# Editing an antibody Fv against Arabidopsis prefoldin subunit 5

The target was prefoldin subunit 5 (PFD5) from Arabidopsis thaliana.

Target sequence: MASSSSRGEMEKMGIDQLKALKEQADLEVNLLQDSLNNIRTATVRLDAAAAALNDLSLRPQGKKMLVPLTASLYVPGTLDEADKVLVDIGTGYFIEKTMDDGKDYCQRKINLLKSNFDQLFEVAAKKKSVADEAGMVLQAKVKQLTAATTS

Starting Fv, numbered sequentially along each chain: VH: EVQLVESGGGLVRPGRSLRLSCTVSGFTFGDYAMSWVRQAPGKGLEWISFIRSKAYGGTTEYAASVKGRFTISRDDSKNIAYLQMNSLKTEDTAVYYCARDEDYGIYWEGYFDLWGQGTTVTVSS VL: DIQMTQSPSSLSASVGDRVTITCRTSQGISSALAWYQQKPGKAPKLLIFDASSLESGVPSRFSGSGSGTVFTLTISSLQPEDFAAYYCQQYDSYPLTFGQGTRLEIK

Every structure here was predicted, and every verdict on binding was inferred from those predictions rather than measured.

## 1. VH E61Y with VL Y91F and D92N

The first candidate combined VH E61Y with VL Y91F and D92N, and it was a poorer predicted binder than the starting design. VH E61, in the framework, had made no lasting contact with PFD5, whereas the tyrosine formed a hydrogen bond to target Q119. In CDR-L3, VL position 91 grazed target R108 with or without its hydroxyl, and VL position 92 stayed disengaged. These contacts did not explain the decline. The starting design remained the current lead.

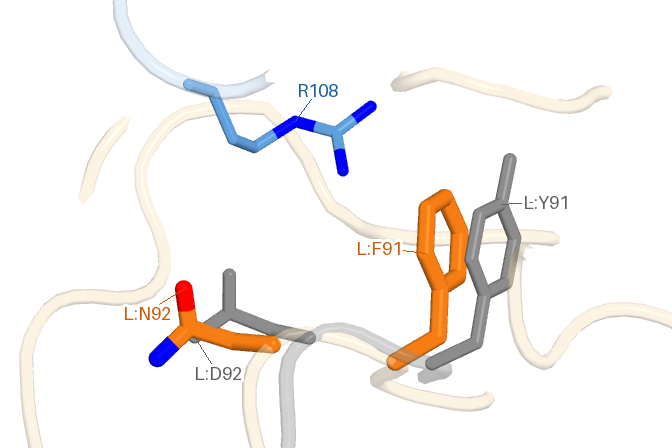
VL Y91F and D92N near target R108, with old side chains in gray, new ones in orange and the target in blue. Dashes in these pictures mark polar contacts in a single prediction; a bond that most other predictions lack is treated as absent in the text.

## 2. VH T59I with VL Y91F

Pairing VH T59I with VL Y91F was predicted to be harmless, though no improvement. In CDR-H2, VH T59 had only brushed target V123. Isoleucine, also branched but larger and nonpolar, lay against Q119, L120 and V123 on a target helix. VL F91 still only skimmed target R108.

Elsewhere, VH E102 gained contact with target T91, and VL D50 traded target Y105 for I95. VH Y56 lost target L120 and VH Y107 lost target L112, which may have offset the gains. Neither edit was carried forward.

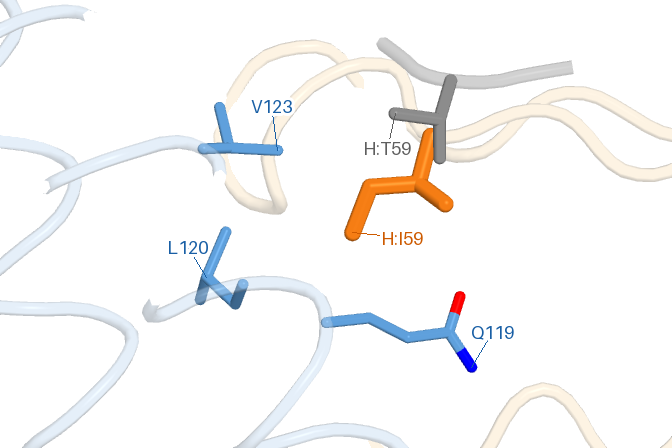
VH T59I beside target Q119, L120 and V123.

## 3. VL D92N

On its own, VL D92N was expected neither to help nor to hurt. The edit removed a negative charge from CDR-L3 while preserving shape, and neither side chain held a steady contact, which probably explained the tolerance. Other residues shifted to no net effect: VH E102 met target T91, VH D103 formed a salt bridge with target K109, VL S56 hydrogen-bonded to target Y93, and VL A32 lost target R108. The current lead was unchanged.

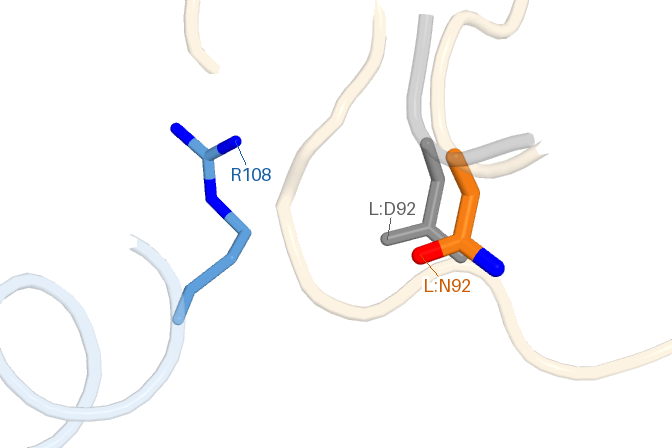
VL D92N shown with target R108.

## 4. VH E61R with VL Y91F and D92N

The candidate carrying VH E61R, VL Y91F and VL D92N was about as good a predicted binder as the current lead. The framework arginine only grazed target Q119, the CDR-L3 edits added no contacts, and VL D50 lost its salt bridge to target K97.

This candidate differed from the first only at VH position 61, so the tyrosine there was the likely liability, despite its hydrogen bond. An added hydrogen bond is not automatically a gain, since both partners must give up water to form it. The edits were set aside.

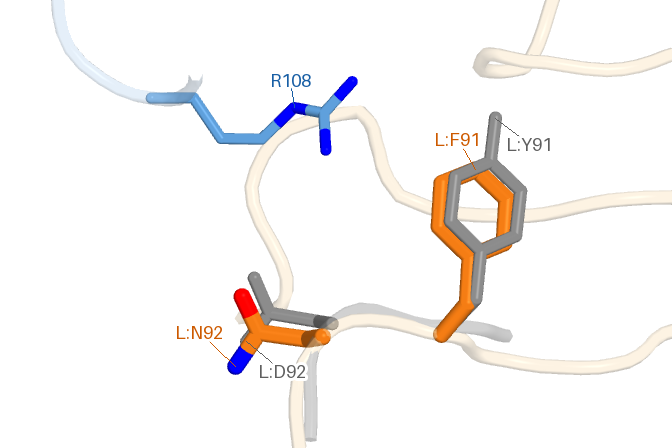
VL Y91F and D92N shown with target R108.

## 5. VH Y107L with VL Y91F and D92N

Together, VH Y107L, VL Y91F and VL D92N were predicted to be neutral. In CDR-H3, VH Y107 had rested against target K109, L112 and L113, with a backbone hydrogen bond to N116. The smaller leucine kept only K109 and L113. VH I106 also lost its backbone bond to target N116, and VL D50 lost target K97 and Y105.

Meanwhile, VL F91 and N92 closed in on target R108, the former adding a backbone hydrogen bond. Closer contact there may have balanced the losses. The starting design stayed in place.

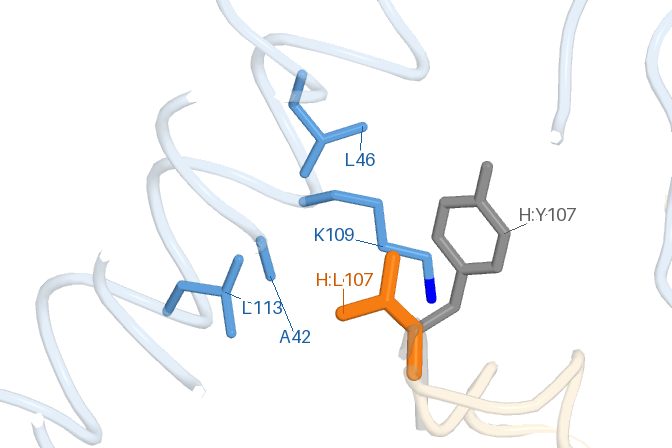
VH Y107L among target A42, L46, K109 and L113, with the old binder laid onto the new pose.

## 6. VH T59I with VL D50E

Combining VH T59I with VL D50E gave a better predicted binder. VH I59 settled against target Q119 and V123, where threonine had scarcely reached V123. In CDR-L2, VL D50 had formed salt bridges with target K97 and R108 and leaned on Y105. Glutamate, longer by one methylene, kept R108 and Y105, gave up K97 and reached I95 on a target strand.

Both edits plausibly improved coverage of nonpolar surface while the charge pairing with R108 survived. VH T59I had brought no gain in candidate 2, which pointed toward VL D50E or the combination, but neither edit was tested alone. This candidate became the current lead.

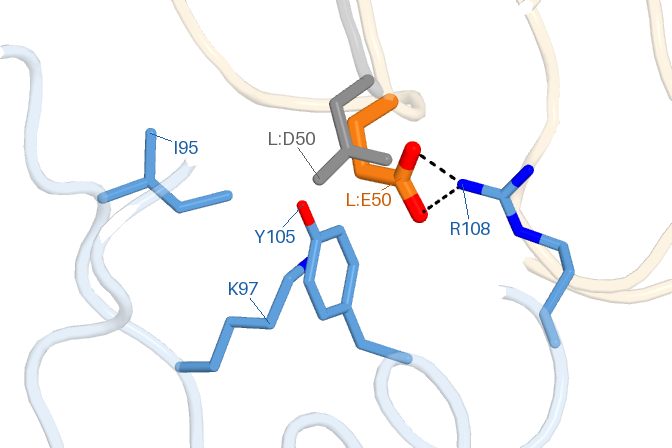
VL D50E among target I95, K97, Y105 and R108.

## 7. VH G58Y, Y104E and G105D with VL S53I and L96Y

The set of VH G58Y, Y104E and G105D with VL S53I and L96Y was expected to make little difference. In CDR-L2, VL S53 had just reached target I95, while isoleucine nestled against both I89 and I95, a sensible hydrophobic match. The other new side chains, in CDR-H2, CDR-H3 and CDR-L3, made no steady contact, and the faint touch of VH Y104 on target G90 disappeared.

VH K54 and A55 gained target L31 and VH I106 gained target A42, but VH Y56 lost a hydrogen bond to target N38 and VL F49 lost target I89. Individual effects could not be separated, and candidate 6 remained the current lead.

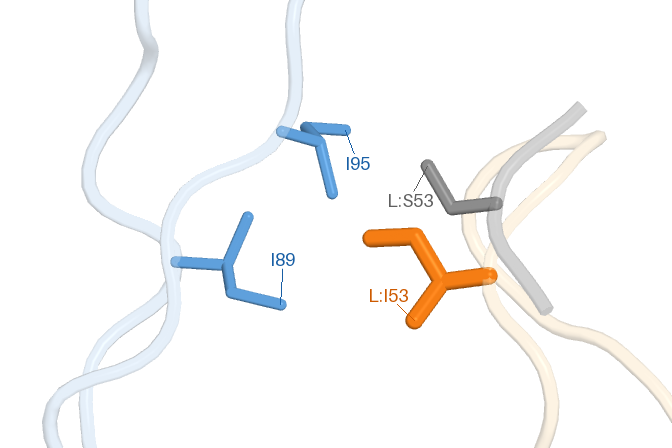
VL S53I beside target I89 and I95.

## 8. VL E50D, Y91F and D92N

VL E50D, Y91F and D92N were together predicted to be slightly harmful. Returning to aspartate restored the salt bridge with target K97 but surrendered target I95. VL positions 91 and 92 only brushed target R108, before and after.

Since the CDR-L3 pair had appeared in neutral candidates, the shorter acid was the likeliest cause, although it was not isolated. Reaching I95 may have been worth more than pairing with K97. The current lead kept VL E50.

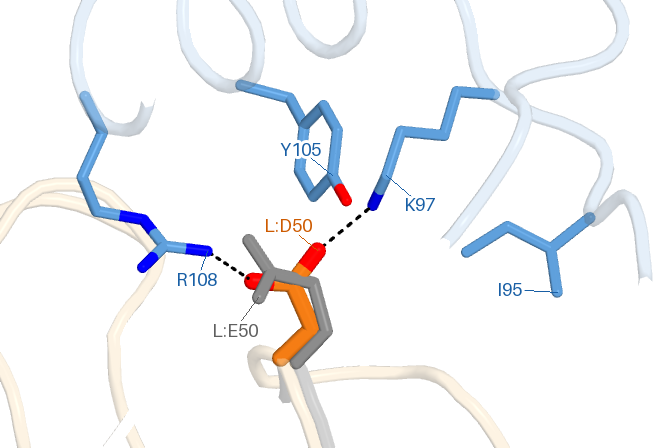
VL E50D among target I95, K97, Y105 and R108.

## 9. VH G110D with VL S53I, D92L and L96Y

Adding VH G110D with VL S53I, D92L and L96Y was expected to help slightly. VL I53 again covered target I89 and I95. VL L92 lay against target R108, which aspartate had only grazed; arginine has a hydrocarbon stem that can accept a nonpolar neighbour. VH position 110 in CDR-H3 and VL position 96 in CDR-L3 remained without steady contacts.

VH A55 also gained target L31, VH W108 gained target Q119 and VL S30 hydrogen-bonded to target R108, while VH Y56 lost its bond to target N38. No single edit could take the credit, particularly as VL S53I and L96Y had been part of neutral candidate 7. All four entered the current lead.

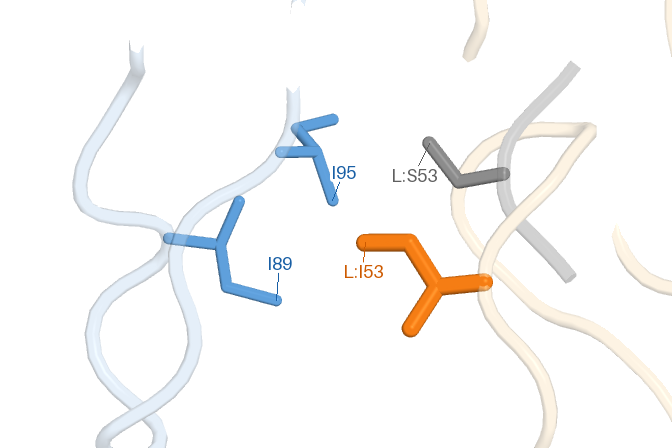
VL S53I shown with target I89 and I95.

## 10. VH A33T and Y104E

With VH A33T and Y104E, the Fv was neither a better nor a poorer predicted binder. VH position 33, in CDR-H1, did not engage PFD5 in either form, and glutamate at VH 104 gave up only a glancing contact with target G90. Both positions appeared peripheral. Packing was lost between VH E109 and target K109, and between VL A32 and target R108, without evident cost. The edits were not kept.

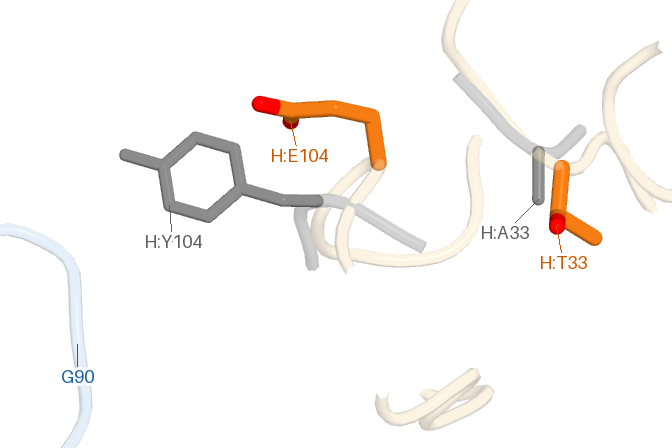
VH Y104E and A33T shown with target G90.

## 11. VH D103G

The single edit VH D103G was predicted to be harmless. This CDR-H3 aspartate had no steady partner on PFD5 in the current lead, and glycine found none, suggesting that the side chain was dispensable. Nearby, VH Y104 gained target T91 while VH E109 lost its packing against target K109. Candidate 9 remained the current lead.

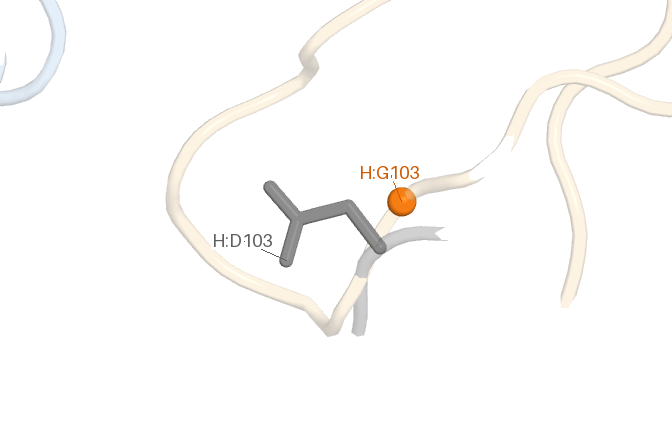
VH D103G, with no target residue close enough to be drawn.

## 12. VH E102R and Y104P

VH E102R with Y104P produced a slightly better predicted binder. VH position 102 skimmed target T91 with either charge, and proline dropped the tyrosine's faint contact with target G90. VH Y56 also stopped packing against target L120, as did VH E109 against target K109.

The contacts did not account for the gain. Proline might have restrained CDR-H3, or the charge reversal might have altered local electrostatics, but both ideas were conjecture. The pair was carried forward into the current lead.

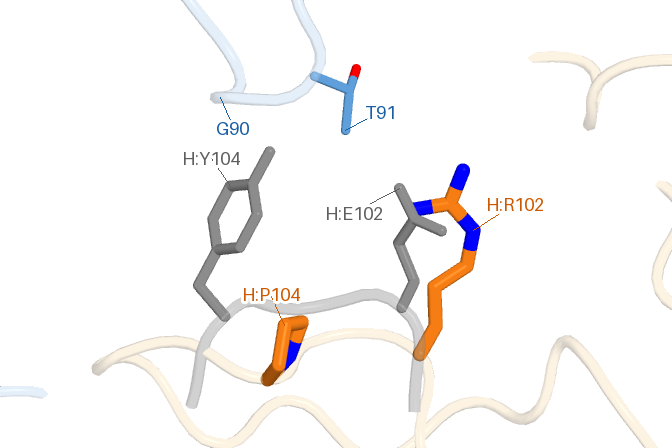
VH Y104P and E102R near target G90 and T91.

## 13. VH I106H

Neither help nor harm was expected from VH I106H. Histidine preserved this CDR-H3 position's contacts with target I39 and L113 and its backbone hydrogen bond to N116, and it also reached A42. VH Y56 gained target I39 and L120 and VH E109 regained packing against target K109, but VH W108 lost target Q119 and VL I53 lost target Y93. The site apparently accepted a more polar ring without rewarding it. The current lead kept isoleucine.

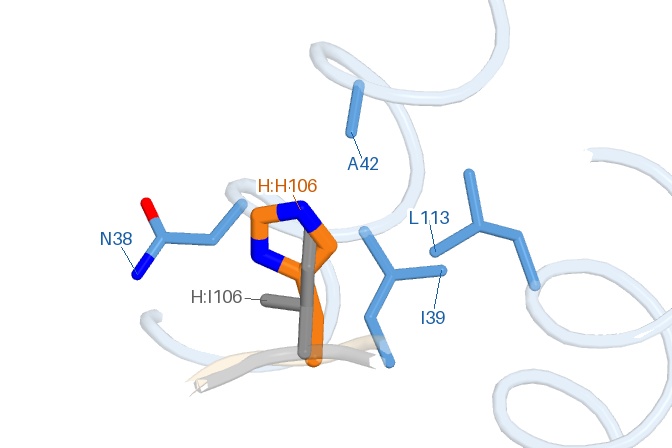
VH I106H among target N38, I39, A42 and L113.

## 14. VH W108H with VL I53K

VH W108H and VL I53K were jointly predicted to be harmless. The CDR-H3 tryptophan had covered target N116 and Q119, whereas the smaller histidine only brushed N116. VL K53 lost target I95 but retained I89 and Y93, presumably through its long hydrocarbon stem. VH R52 formed new hydrogen bonds to target N116 and Q119, perhaps compensating for the missing tryptophan. Neither edit was adopted.

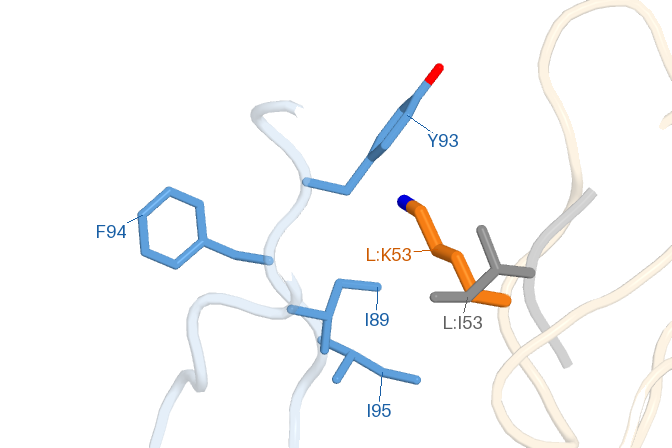
VL I53K beside target I89, Y93, F94 and I95.

## The final design and what PFD5 favored

Candidate 12 was the best overall and a far better predicted binder than the starting design, although its modelled interface carried only moderate confidence. It contained VH T59I, E102R, Y104P and G110D, and VL D50E, S53I, D92L and L96Y.

Final sequence: VH: EVQLVESGGGLVRPGRSLRLSCTVSGFTFGDYAMSWVRQAPGKGLEWISFIRSKAYGGITEYAASVKGRFTISRDDSKNIAYLQMNSLKTEDTAVYYCARDRDPGIYWEDYFDLWGQGTTVTVSS VL: DIQMTQSPSSLSASVGDRVTITCRTSQGISSALAWYQQKPGKAPKLLIFEASILESGVPSRFSGSGSGTVFTLTISSLQPEDFAAYYCQQYLSYPYTFGQGTRLEIK

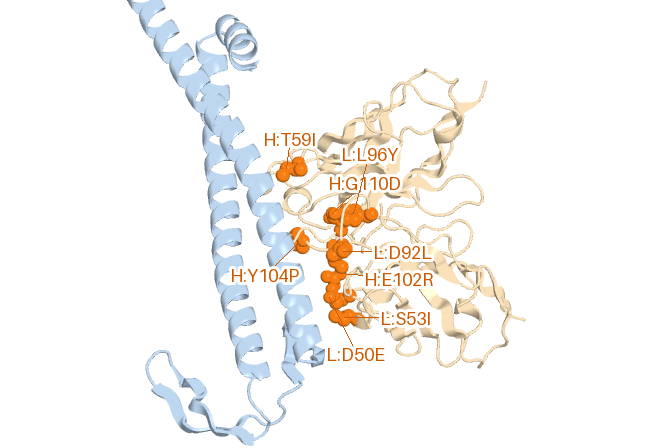
The whole final complex, with the target in pale blue, the binder in pale orange and side chains that differ from the start as orange spheres.

Along the target's helices, the predictions favored sizeable, mostly nonpolar side chains. VH I106 and Y107 together covered target I39, L46, K109 and L113, with backbone hydrogen bonds to N116. VH W108 lay against target N116 and Q119, VH I59 against Q119, L120 and V123, and VH A55 and Y56 around L31 and S35. Identity was somewhat flexible: candidates with VH H106, L107 or H108 held level.

At the target's basic patch, the favored designs combined acids with close packing. VH E109 paired with target R108 and K109, VL E50 paired with R108, and VL S30, A32 and L92 surrounded that arginine. Beside it, target I89, Y93 and I95 were met by the hydrophobic VL F49 and I53, though lysine was tolerated at VL 53.

The predictions argued against tyrosine at VH 61 and, more tentatively, against shortening VL E50 to aspartate. They gave no reason to add VL Y91F or D92N. Overall, they favored nonpolar coverage with acids kept against target R108 and K109, and an extra contact alone did not reliably make a better predicted binder.